# Minibinder variants against a Tepidibacter DUF2922 domain-containing protein

Target, the DUF2922 domain-containing protein: MEKRLDMKFVKSDGKKVTVKVHSLKDDVDDSAIDALMDYIVSKNLFKFSGESIVKKESAEIVTTQTENVHIN

Starting minibinder: DSAEIIIELAKFGDILIKKGIKPDGESAKESFKSFYEKLESSKNSKKKVKAAKKFFKKLLKLFEGVEPSDRMKKFLKEQ

Computed backbone of the complex, before any changes:
Amino acid sequence: MEKRLDMKFVKSDGKKVTVKVHSLKDDVDDSAIDALMDYIVSKNLFKFSGESIVKKESAEIVTTQTENVHIN
Amino acid sequence: DSAEIIIELAKFGDILIKKGIKPDGESAKESFKSFYEKLESSKNSKKKVKAAKKFFKKLLKLFEGVEPSDRMKKFLKEQ
Repeated sequence: MEKRLDMKFVKSDGKKVTVKVHSLKDDVDDSAIDALMDYIVSKNLFKFSGESIVKKESAEIVTTQTENVHIN
Repeated sequence: DSAEIIIELAKFGDILIKKGIKPDGESAKESFKSFYEKLESSKNSKKKVKAAKKFFKKLLKLFEGVEPSDRMKKFLKEQ
């Protein structure tokens, strides 16, 4: 199983952006994600497509499973 | 200023790597460890800034599509 963190934000132009962190390990703490998102907004560390990130919106953990299928 | 940014990056790294999110990126983890060690042991502010810059650059690679804010661009250019 592979896990990805998708963090959704609103940019200064009102448009939405998803910031992704690939290859997460198990035991992801929801409160740490919330704190990380707050820090991204409040400390003005990043831009996305030339716009500031101004508001957190939501977060998702996306889990992907691959199974082998037998074929002849 | 640089001192404020250094503290902010240390807290960010603590949240990201030490306390919960733990990305499967050894490069970001190693850079944070080096940065944190400089914060605890070094009185040399240039070494602290250099380590913080390295860590921030790894964060830029960890997150898809982000770029430095204007605030962080100034920090990256400082001595």

All structures and binding effects described here were predicted by a model, and none was measured experimentally.

## E37→K + M72→I

Binder E37, in helix 2, had no stable target contact, while M72 in helix 4 rested against target L45. The variant scored below the starting sequence. I72 still reached L45 and K37 stayed clear of the target, but contacts elsewhere with target V21 and H22 were lost. The local contacts did not explain the drop, and both edits were discarded.

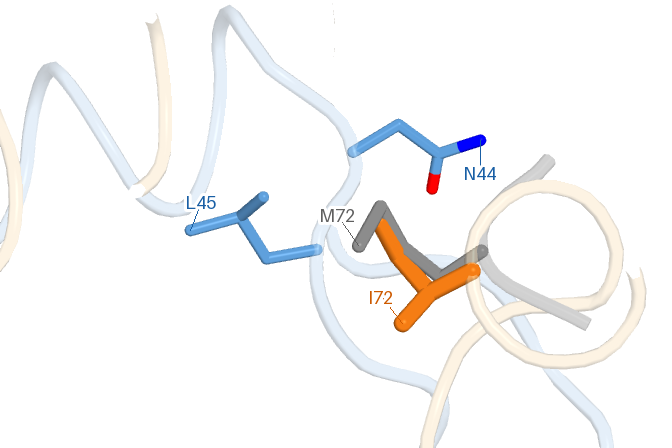
M72→I beside target N44 and L45, with the old side chain in gray, the new one in orange and target residues in blue. Throughout, dashed lines are the polar contacts of just the one model drawn; the description keeps to bonds found in a majority of the models.

## K19→R + K22→L

Binder K19, in helix 1, made no lasting contact, and loop residue K22 only grazed target K25. The calculation favored this pair, which became the parent sequence. R19 hydrogen-bonded to target S31 and packed against A32. L22 remained peripheral, but neighboring binder I21 gained a backbone hydrogen bond with target K25. Arginine's longer reach and a better-seated loop may both have contributed.

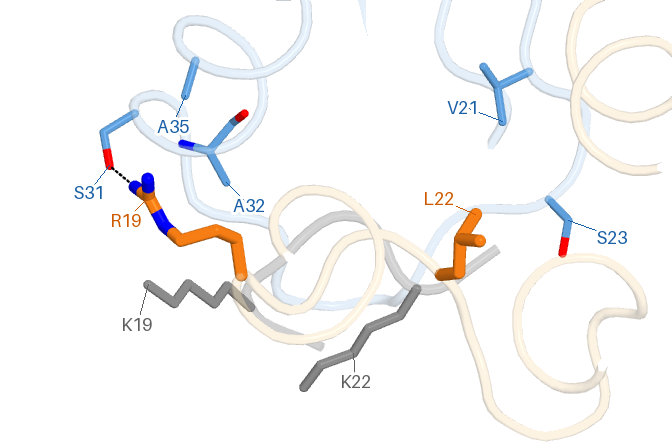
K19→R and K22→L with target V21, S23, S31, A32 and A35.

## P23→S + M72→L

Binder loop residue P23 lay against target S23 and L24, and M72 against L45. The variant scored about level with the parent sequence and was not kept. The new serine traded the L24 contact for a backbone hydrogen bond with target S23, while L72 still met L45. Both positions appeared to tolerate some change.

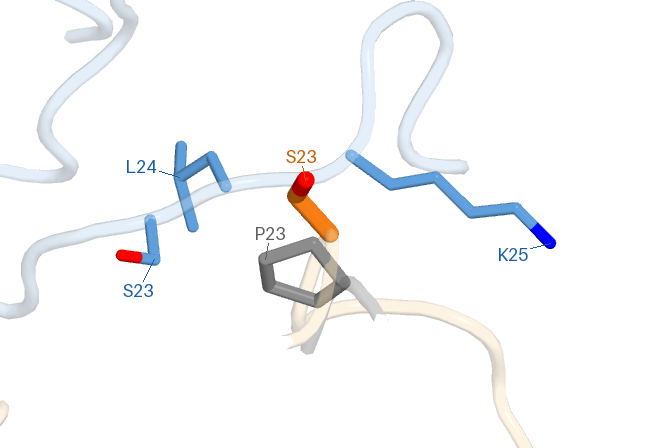
P23→S next to target S23, L24 and K25.

## F63→W + E67→Y

Binder loop residue F63 sat among target M7, V19, V21, L36, I40 and F46. E67 packed against target K47 and hydrogen-bonded to the backbones of K47 and G50. The calculation disfavored the variant. W63 lost L36, and Y67 retained only the backbone bond to K47. The larger indole may have fitted the hydrophobic pocket less well, although its effect was not isolated.

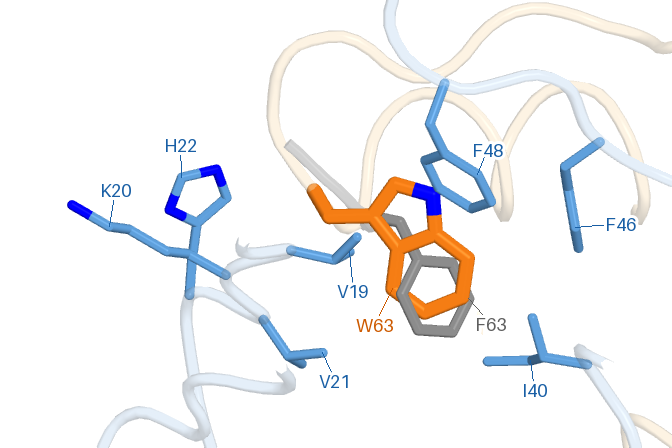
F63→W among target V19, V21, I40, F46 and F48.

## L9→R + F56→I

In binder helix 1, L9 brushed target L45, and in helix 3, F56 packed against target F46. This variant fell far below the parent sequence. No reliable binding pose emerged, so new contacts could not be assigned. A charge beside this hydrophobic patch and the loss of an aromatic ring were both plausible causes.

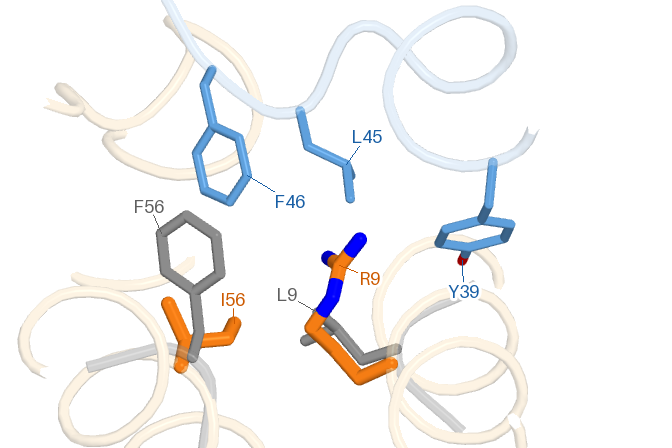
L9→R and F56→I near target Y39, L45 and F46.

## F56→K + L62→S

Binder F56 and L62, both in helix 3, covered target F46 and V21, respectively. Replacing them was strongly disfavored by the calculation. K56 made no stable contact, S62 formed only a backbone hydrogen bond with target H22, and binder F63 lost target M7, L36 and I40. The polar replacements probably loosened the packing around F63.

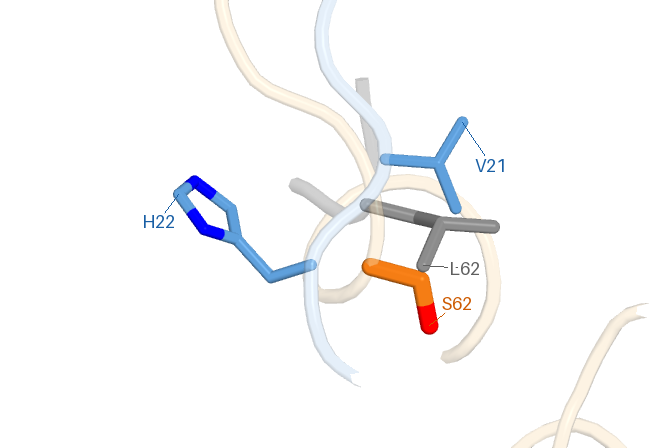
L62→S beside target V21 and H22.

## E64→D + E67→Q

Binder loop residues E64 and E67 packed against target K20 and K47, respectively, and formed backbone hydrogen bonds with them. E67 also bonded to the target's G50 backbone. The calculation showed no clear preference, so the parent sequence stayed. D64 and Q67 kept only the bonds to K20 and K47, suggesting that backbone pairing mattered more here than the side-chain contacts.

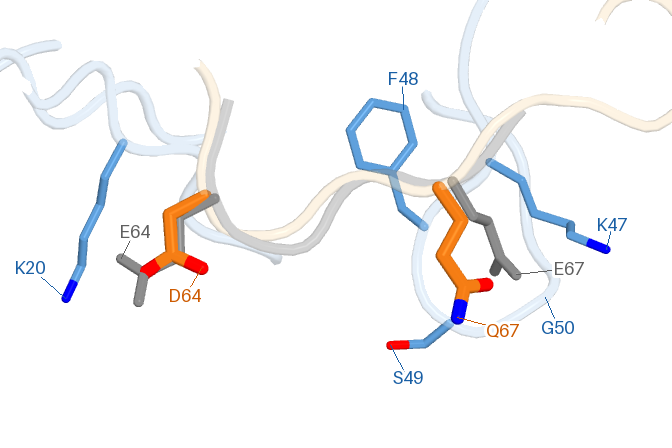
E64→D and E67→Q with target K20, K47, S49 and G50.

## F12→L + K29→G

Binder F12, in helix 1, contacted target L36, Y39, I40, L45 and F46, whereas loop residue K29 had no stable partner. The variant scored above the parent sequence and replaced it. L12 touched only Y39 and F46, but binder L9 now packed against target L45, and binder L59 against F46. The smaller side chain may have let its neighbors settle closer. G29 made no contact, though it could have helped through loop geometry.

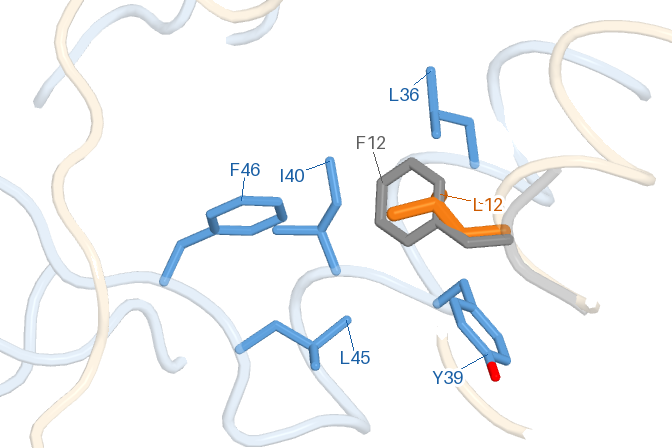
F12→L among target L36, Y39, I40, L45 and F46.

## D24→N + F63→N

Binder loop residue D24 formed a salt bridge with target K25, and F63 filled the hydrophobic pocket. The calculation strongly disfavored this pair. N24 lost the salt bridge, while N63 touched only target V19 and K20, hydrogen-bonding to the K20 backbone. A small amide was probably a poor substitute for a buried ring, and the lost charge may have added to the cost.

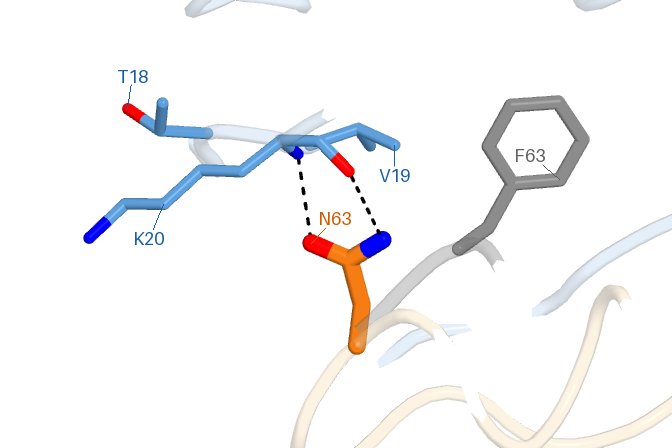
F63→N near target T18, V19 and K20, with the old binder superimposed on the new pose.

## P23→K + E40→V

Binder P23 rested on target S23 and L24, and E40 in helix 2 had no stable contact. The outcome was essentially unchanged, and neither edit was retained. K23 kept the packing and added a salt bridge to target E2 and a backbone bond with target S23, while V40 stayed off the interface. Exposed polar contacts compete with water, which may explain the lack of gain.

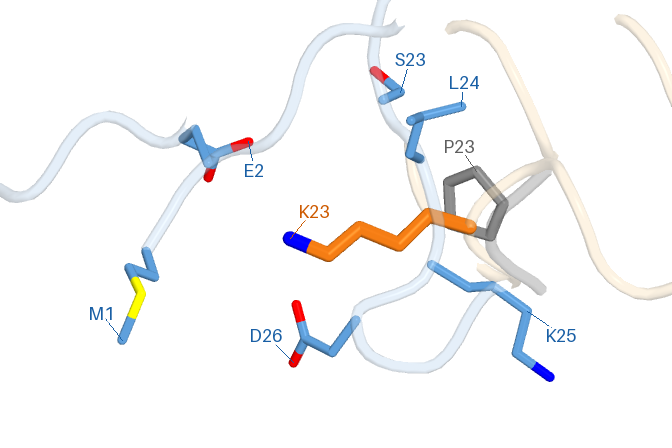
P23→K with target E2, S23, L24 and K25.

## P23→K + K47→E

The same edit at P23, which lay on target S23 and L24, was combined with a charge reversal at binder K47, a helix 3 residue without a target partner. This variant scored on a par with the parent sequence and was set aside. K23 packed and hydrogen-bonded with target S23, and E47 made no contact. The bridge to target E2 did not recur, suggesting it was incidental.

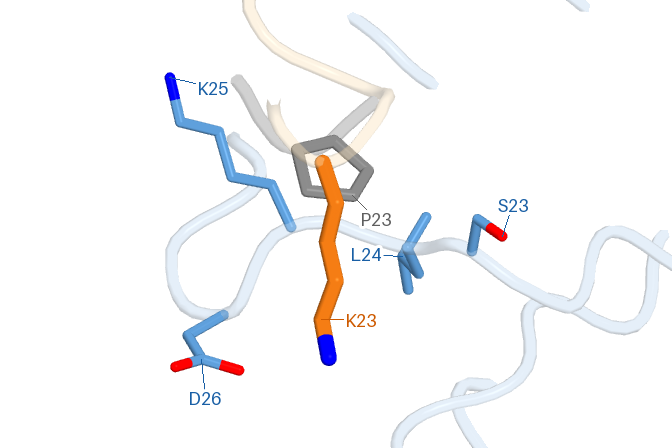
P23→K beside target S23, L24, K25 and D26.

## L60→F + E64→V

Binder L60, in helix 3, packed against target F46. E64 paired with the target's K20 backbone, lay against K20 and H22, and hydrogen-bonded to H22. The variant scored far below the parent sequence. F60 made no stable contact, V64 kept only the backbone bond, and binder L12 and L59 also lost target F46. The bulkier ring may have disrupted this cluster, although valine's contribution could not be separated.

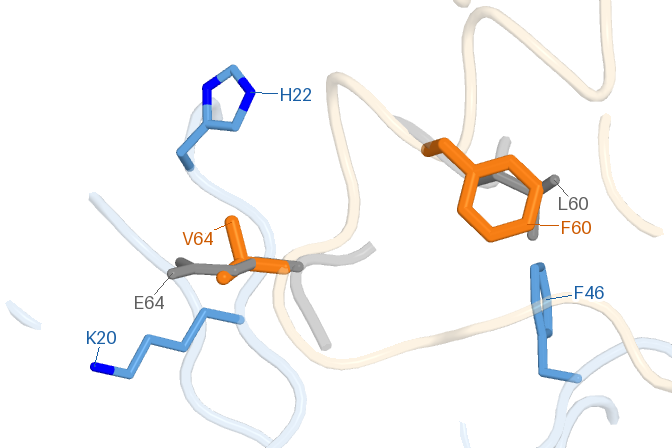
L60→F and E64→V with target K20, H22 and F46.

## P23→W + D24→Y

Binder P23 contacted target S23 and L24, and D24 paired with target K25. The aromatic replacements were disfavored by the calculation. W23 only skimmed the target loop, and Y24 found no stable partner. Because position 23 had accepted serine and lysine, the lost salt bridge was a plausible cause, as was tryptophan's bulk.

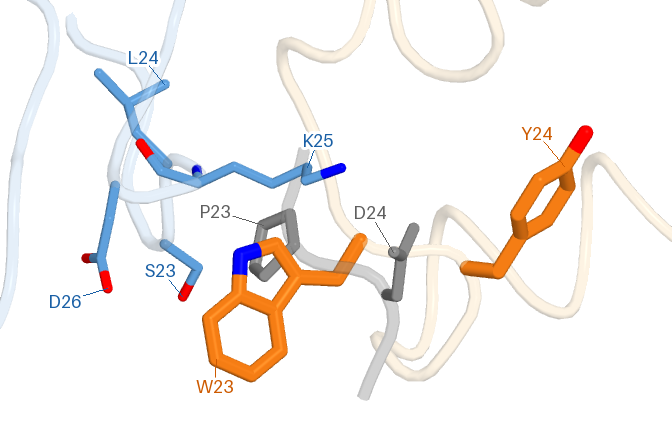
P23→W and D24→Y near target S23, L24, K25 and D26.

## L12→D + E67→Q

Binder L12 packed against target Y39 and F46. E67 lay on target K47 and bonded to the backbones of K47, S49 and G50. The result was far below the parent sequence. D12 kept Y39 but lost F46, and Q67 retained only the K47 backbone bond. Since E67→Q had been tolerated alongside E64→D, the likelier cause was a carboxylate placed against a hydrophobic surface.

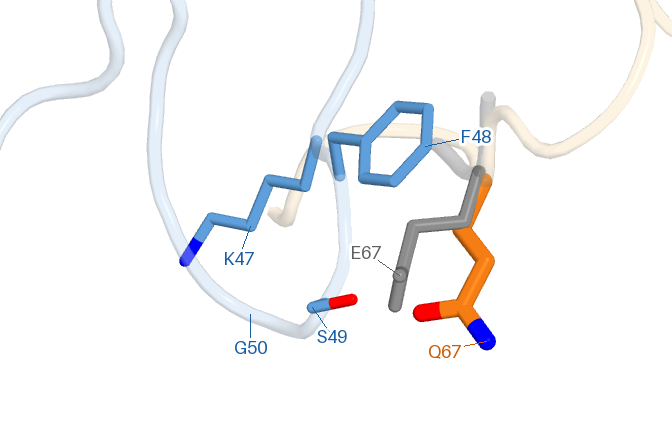
E67→Q beside target K47, F48, S49 and G50.

## E64→Q + S69→Q

Binder E64 engaged target K20 and H22. Loop residue S69 lay along target N44, L45 and F46 and hydrogen-bonded to the N44 and L45 backbones. The calculation disfavored the double glutamine. Q64 kept only the K20 backbone bond. Q69 gained hydrogen bonds to target S52 and the F46 backbone, but binder R71 shifted its bond from target N44 to K43. Serine may have fitted this loop better, or the lost H22 contact may have mattered.

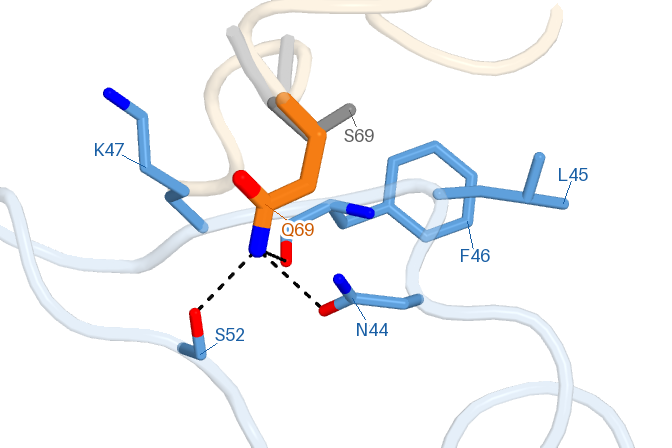
S69→Q with target N44, L45, F46, K47 and S52.

## L9→F + L16→M

In binder helix 1, L9 packed against target L45 and L16 against L36. This variant scored far below the parent sequence. F9 reached target F46 as well as L45, and M16 moved from L36 to V21. Binder F56 lost target F46, and F63 lost M7 and L36. Both edits were hydrophobic, so the penalty probably reflected a mismatch in shape.

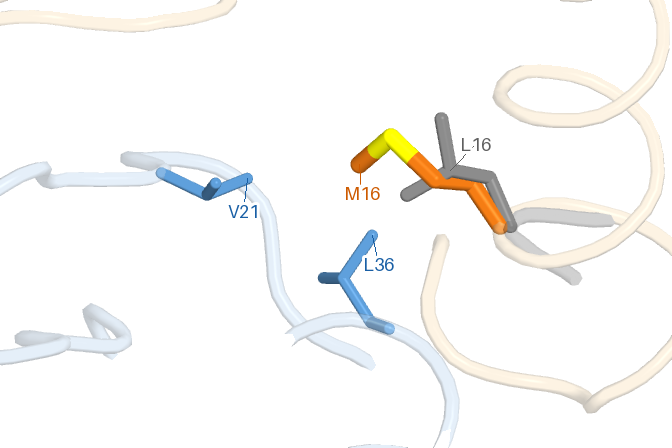
L16→M near target V21 and L36.

## Final design

The best design carried F12→L + K19→R + K22→L + K29→G. It scored far above the starting sequence, and its interface was predicted with confidence.

Final sequence: DSAEIIIELAKLGDILIKRGILPDGESAGESFKSFYEKLESSKNSKKKVKAAKKFFKKLLKLFEGVEPSDRMKKFLKEQ

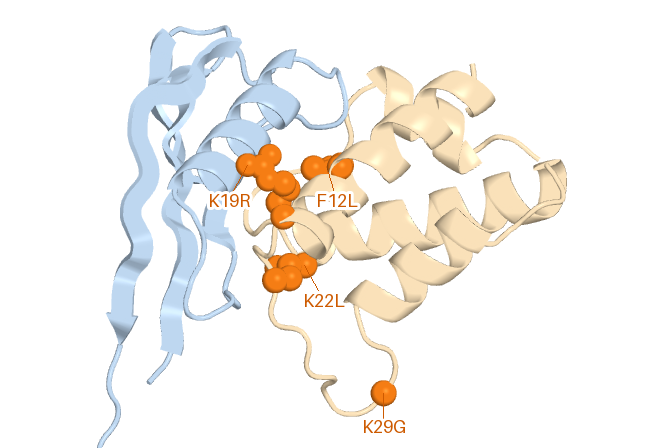
The final complex, with the target in pale blue, the binder in pale orange and side chains that differ from the start as orange spheres.

## What the predictions favored

The predictions favored closely fitted hydrophobic side chains over the target surface formed by M7, V19, V21, L36, Y39, I40, L45 and F46. Binder F63 filled the central pocket, supported by F56 and by leucines at 9, 12, 16, 59, 60 and 62. Variants that put charged, polar or bulkier residues into this group were disfavored. Edits were always paired, so individual assignments remained inferences.

At the rim, the favored design placed binder R19 against target S31 and A32, an acidic D24 against target K25, and a small S69 along target N44 to F46. Binder positions 21, 64 and 67 formed backbone hydrogen bonds with target K25, K20 and K47, respectively. Position 23 tolerated serine or lysine, 64 aspartate, 67 glutamine and 72 leucine. Overall, the predictions favored preserving the shape of the hydrophobic core and the backbone pairing, and avoiding buried charge or extra bulk, even where a larger side chain made new contacts.